An arginine on a helix of GTP cyclohydrolase 1 from Actinomycetota marks the site explored here. Around it lie acidic helical side chains, a partly hydrophobic loop and a strand near the start of the chain. The binder is a nanobody, numbered sequentially rather than by an antibody scheme.

Target: MTSTATLHAVEDDPVDRARAMSAVADLLIALGYDVADEHLADTPRRVVDALIDMTTSHPFVMTTFPNDERYDQPVVVRGIRFTSLCEHHLLPFRGEVDVAYLPGTRLVGLSKLARVVERHARRLQVQERMTVQIADDLEEALDPRGVAVVVRAEHLCMSIRGVRTPGAETRTAAVRGAFQNDPELRFALRTETSGRMP

Starting binder: QVQLVESGGGLVQAGGSLRLSCAASGYTFSNYSMGWFRQAPGKEREGVAAMDDLSRYRLYADSVKGRFTISRDKGKNTVYLQMDSLKPEDTATYYCAASRLLGDSSNFKHWGQGTQVTVSS

All structures and binding effects here are computed from modelled interfaces, and none is measured. Each trial makes a mutation in the template, the best design so far, and is compared with it.

What does Arg100→His, in the binder's CDR3, do to the strength of the complex?

Prediction: It weakens it. Arg100 packs against the target's Asp136, Asp137 and Glu140 and forms a salt bridge with Asp137. Histidine, shorter and mostly uncharged, replaces that bridge with a hydrogen bond and loses Glu140. The binder's Asn31 also gives up its bonds to the target's Arg119 and Gln133. This acidic patch seems to suit a long, positive side chain.

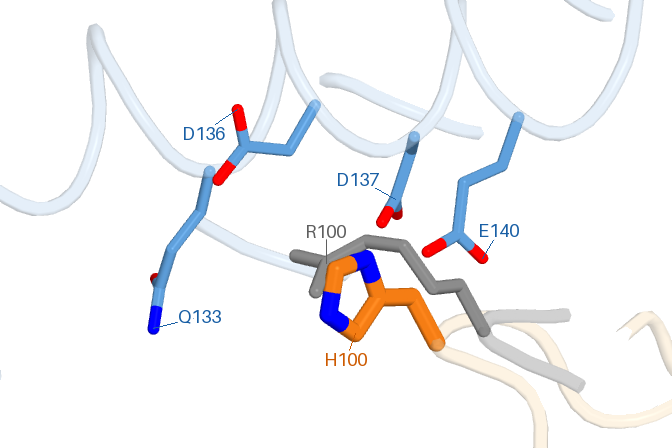
Arg100→His beside the target's Gln133, Asp136, Asp137 and Glu140, with the old side chain gray, the new one orange and target residues blue. Only one of the repeated predictions is pictured each time, with dashes for its possible hydrogen bonds; the text goes by what most predictions agree on, which may be fewer bonds.

Does the Ser55→Tyr variant, in CDR2, enhance binding to the target?

Prediction: No, binding is essentially unaltered. Ser55 has no lasting contact, whereas tyrosine lies against the target's Ser57, His58 and Pro59 and hydrogen-bonds to Arg119. The binder's Asp52 gains a salt bridge with Arg119, but its Asp53 loses bridges to Arg119 and Arg123. Gains and losses may cancel.

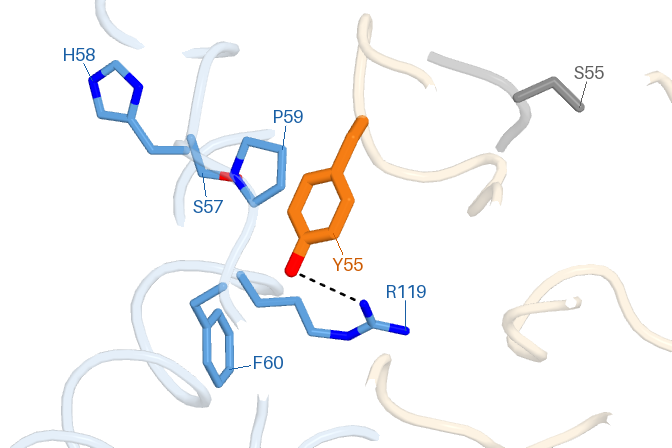
Ser55→Tyr, with the old binder laid onto the new pose, near the target's Ser57 to Phe60 and Arg119.

Which better describes the CDR3 variant Leu101→Val: a stronger binder than the template, or a weaker one?

Prediction: Neither; it binds about equally. Leucine rests against the target's Phe60, Met62, Arg119 and Asp137. The smaller valine keeps only Met62 and Asp137, which suggests that leucine's extra reach contributes little.

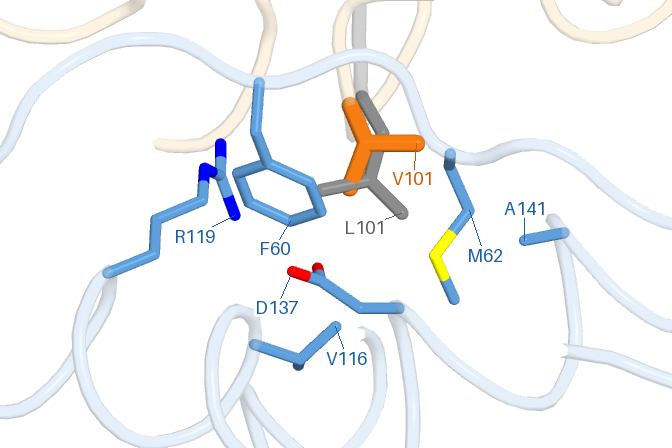
Leu101→Val among the target's Phe60, Met62, Val116, Arg119, Asp137 and Ala141.

Would the Ser55→Asn variant hurt the binder's grip on the target?

Prediction: No, binding should hold steady. Where serine has no regular partner, asparagine just grazes the target's Pro14. A new hydrogen bond from the binder's Tyr32 to the target's Glu140 brings no evident benefit. With serine, tyrosine and asparagine performing alike, this CDR2 position looks permissive.

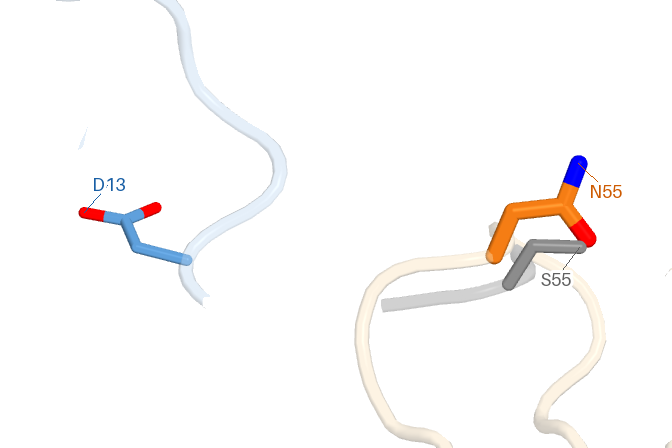
Ser55→Asn near the target's Asp13.

Would Asn107→Ser, in CDR3, help or hurt the interaction?

Prediction: Hurt. Asparagine only brushes the target's Met62, Glu140 and Ala141, and the shorter serine keeps no consistent contact. The binder's Tyr57 also comes away from the target's His58. Such small changes do not fully explain the result, and the template keeps Asn107.

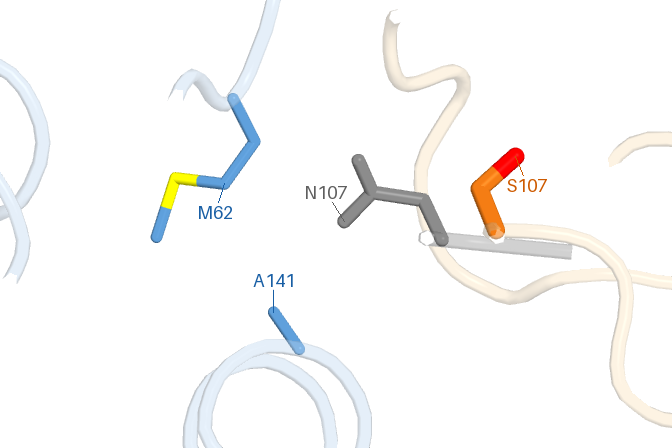
Asn107→Ser near the target's Met62 and Ala141.

What does Ser99→Asn, early in CDR3, do to the strength of the complex?

Prediction: Nothing notable. Both small polar residues merely skim the target's Glu140. Elsewhere the binder gains contacts with the target's His8, Glu11 and Asp12, while losing its hold on Ser57 and the salt bridge from its own Asp53 to Arg119. The exchange appears roughly even.

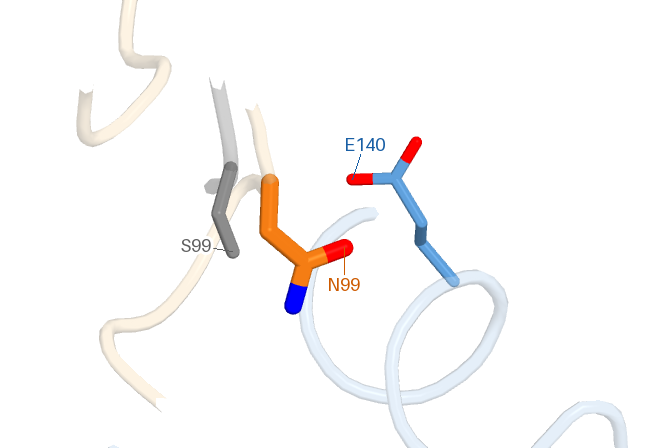
Ser99→Asn beside the target's Glu140.

Does the Lys109→Pro variant, late in CDR3, enhance binding?

Prediction: No, binding stays about the same. Lysine packs against the target's Glu140 without forming a salt bridge, and proline packs there too. A positive residue beside a negative one need not be contributing through its charge.

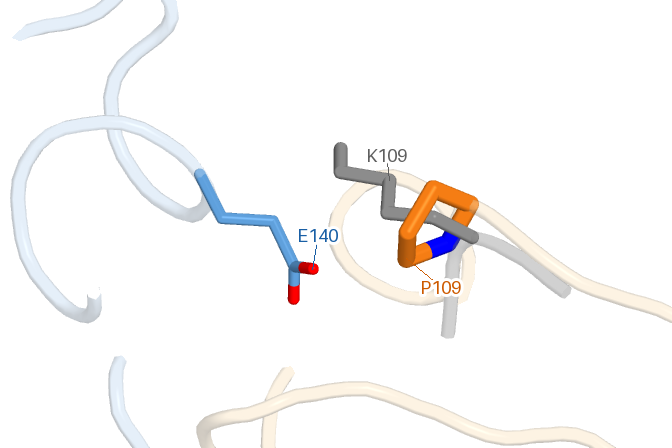
Lys109→Pro beside the target's Glu140.

Is the CDR3 variant Ser105→Thr a stronger binder than the template, or a weaker one?

Prediction: Neither; the two are about equivalent. Serine lightly touches the target's first residues, Met1 to Ser3, and threonine hydrogen-bonds to Thr2. Chain ends are often mobile and exposed to water, which may explain why the bond earns so little. The starting design remains the template.

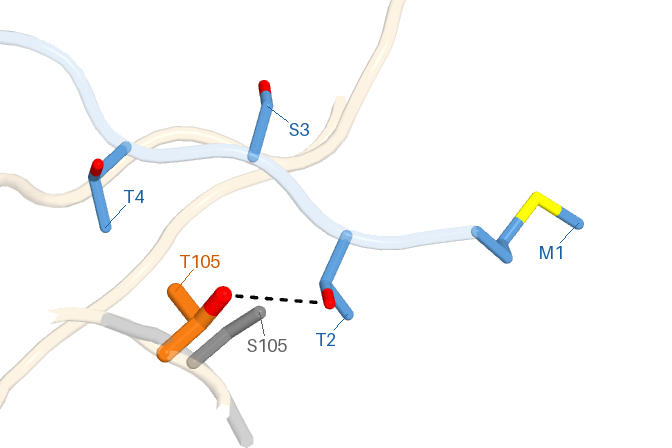
Ser105→Thr beside the target's Met1, Thr2, Ser3 and Thr4.

Would the Gly103→Thr variant, in the middle of CDR3, hurt the binder's grip?

Prediction: No, it should improve it. Glycine bonds backbone to backbone with the target's Thr4, and threonine retains a backbone hydrogen bond there. In CDR2, the binder's Asp52 takes over the salt bridge to the target's Arg119 from Asp53, which also loses Arg123, and the binder's Leu54 settles against Arg119.

A similar switch accompanies Ser55→Tyr without benefit, so it is an incomplete explanation. Threonine may also help by restricting a loop that glycine leaves flexible. The mutation joins the template.

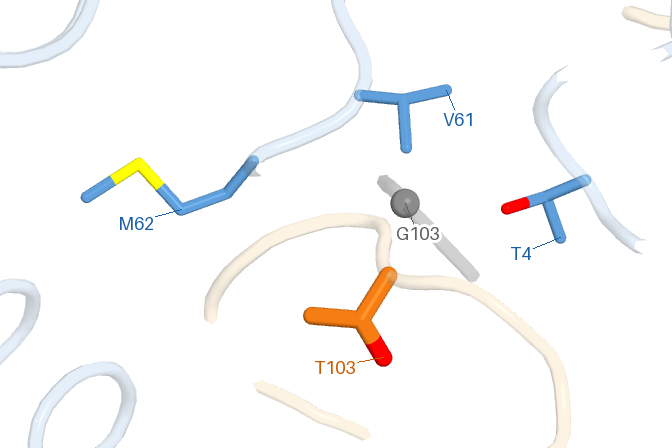
Gly103→Thr near the target's Thr4, Val61 and Met62.

Would Leu102→Ile, next door in CDR3, help or hurt the interaction?

Prediction: Help. Both residues pair their backbone with the target's Met62, but isoleucine also packs against Val61. Branching close to the backbone favors an extended shape, which plausibly suits this pairing. The binder's Arg56 gains a salt bridge with the target's Glu11, although its Arg100 comes close to the like-charged Arg119. The template now carries Ile102 and Thr103.

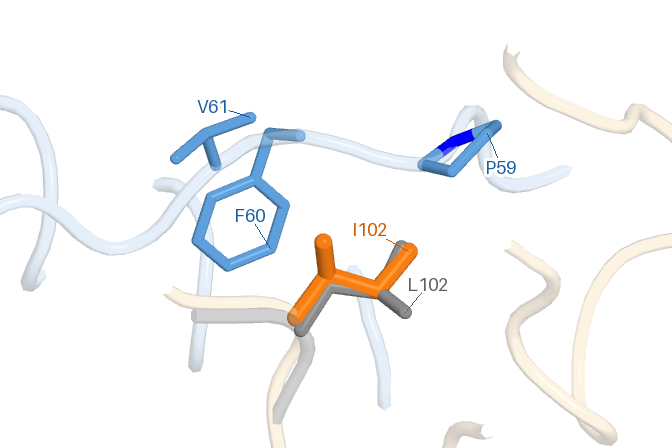
Leu102→Ile near the target's Pro59, Phe60 and Val61.

What does Leu59→Ile, in CDR2, do to the strength of the complex?

Prediction: It weakens it greatly. Leucine touches Leu7 and Ala9 on the target's strand and Pro59 on its loop, whereas isoleucine keeps only Leu7. The binder's Asp52 and Leu54 also release the target's Arg119, and Asp53 resumes its earlier salt bridges. The two side chains are equal in size and similarly hydrophobic, so shape is the likely cause.

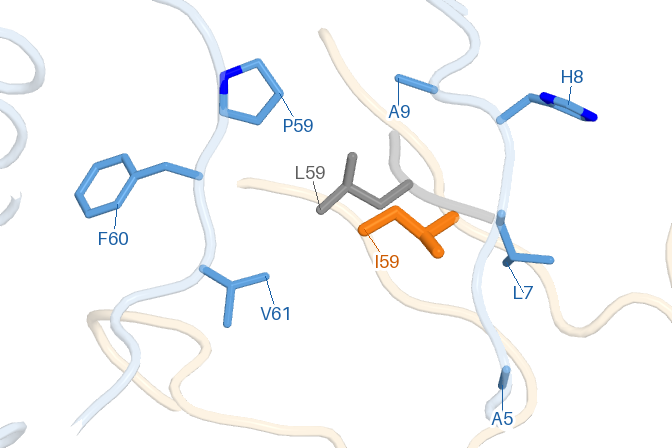
Leu59→Ile among the target's Ala5, Leu7 to Ala9 and Pro59 to Val61.

Does the Leu59→Phe variant enhance binding to the target?

Prediction: No, it sharply reduces binding. The ring keeps leucine's partners and adds the target's His8 and Val61. However, the binder's Asp52 stops packing on the target's Arg119, its Ser55 loses a hydrogen bond to Ser57, and its Arg56 loses the bridge to Glu11. The extra bulk may unsettle CDR2. Together with isoleucine, this points to a space that closely fits leucine.

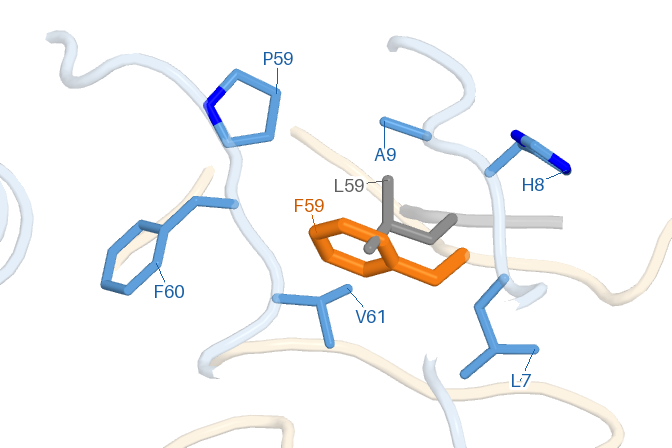
Leu59→Phe among the target's Leu7 to Ala9 and Pro59 to Val61.

Which better describes the CDR2 variant Tyr57→Lys: stronger than the template, or weaker?

Prediction: Much weaker. Tyrosine spans the target's strand and loop, packing on Val10, Glu11, His58 and Pro59. Lysine keeps Glu11 and Pro59 and hydrogen-bonds to His58, but loses Val10. It forms no salt bridge with Glu11, and the binder's Arg56 loses its own. A thin, flexible chain is probably a poor substitute for the broad ring.

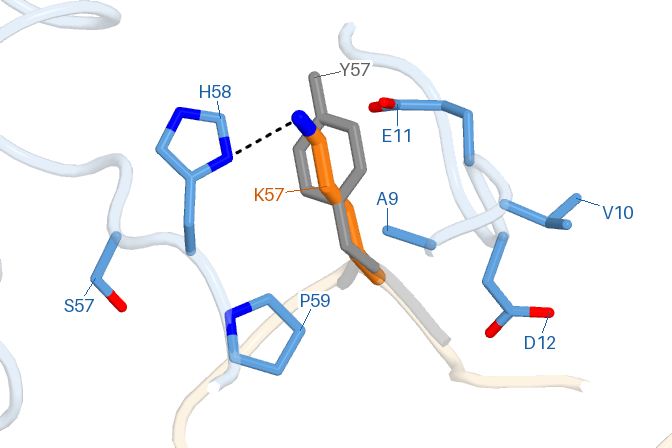
Tyr57→Lys among the target's Ala9 to Asp12 and Ser57 to Pro59.

Would the Tyr32→Glu variant, in CDR1, hurt the binder's grip?

Prediction: No, binding should be about the same. Tyrosine makes only glancing contact with the target's Arg119 and Glu140. Glutamate could in principle pair with the arginine, but it too only brushes it. The position appears peripheral, and the template stays unchanged.

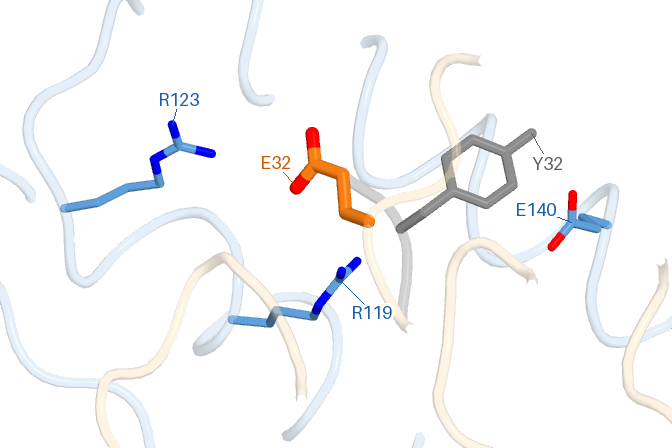
Tyr32→Glu near the target's Arg119, Arg123 and Glu140.

Would Asn31→Leu, also in CDR1, help or hurt the interaction?

Prediction: Hurt. Asn31 hydrogen-bonds to the target's Gln133 and, through its backbone, to Arg119. Leucine is similar in size but has no polar side-chain group, and it makes neither bond. The salt bridge from the binder's Arg56 to the target's Glu11 also disappears. This spot seems to call for a hydrogen-bonding side chain.

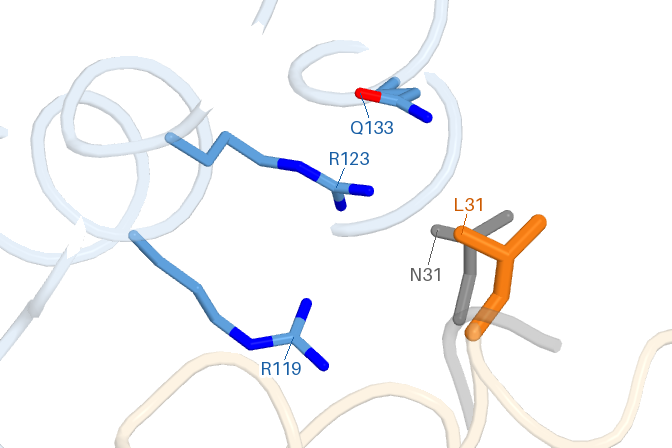
Asn31→Leu near the target's Arg119, Arg123 and Gln133.

What does Leu101→Phe, in CDR3, do to the strength of the complex?

Prediction: It weakens it substantially. In this template, leucine packs on the target's Met62, Arg119 and Asp137. Phenylalanine adds Phe60, Val116 and Ala141 but loses Arg119, as do the binder's Asp52 and Leu54. Valine also loses Arg119, yet is tolerated in the starting design, so crowding by the ring is a likelier cause than that contact alone.

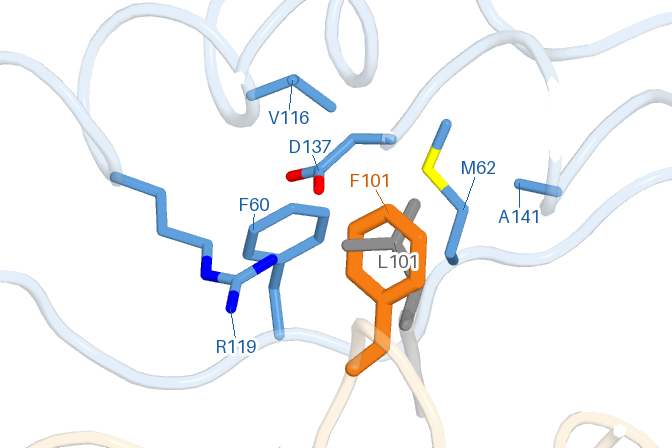
Leu101→Phe among the target's Phe60, Met62, Val116, Arg119, Asp137 and Ala141.

The best design overall carries Gly103→Thr and Leu102→Ile. It is predicted to bind far better than the starting design, with a confidently modelled interface.

Final binder: QVQLVESGGGLVQAGGSLRLSCAASGYTFSNYSMGWFRQAPGKEREGVAAMDDLSRYRLYADSVKGRFTISRDKGKNTVYLQMDSLKPEDTATYYCAASRLITDSSNFKHWGQGTQVTVSS

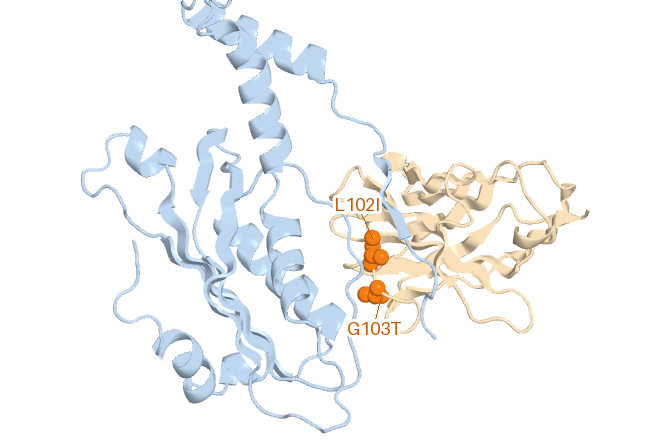
The whole final complex, with the target pale blue, the binder pale orange and the side chains that differ from the start as orange spheres.

The predictions favor a binder that holds the target's strand, loop and helices together. CDR2 and the adjoining framework pair their backbone with the target's His8, Val10 and Asp12, while the binder's aromatic Tyr57 and snugly fitting Leu59 link that strand to the target's Pro59. In CDR3, they favor a long positive side chain at 100 for the target's Asp137, a modest aliphatic one at 101, isoleucine at 102 against the target's Val61 and Met62, and threonine over glycine at 103. The target's Arg119 is met by the binder's Asp52, Leu54 and Asn31, whose polar side chain also serves Gln133.

Binder positions 32, 55, 99, 105 and 109 accept the substitutions tried with little predicted effect. The predictions argue against phenylalanine at 59 or 101, isoleucine at 59, lysine at 57, leucine at 31, histidine at 100 and serine at 107. On this target, they favor a side chain that fits its space over one that simply touches more.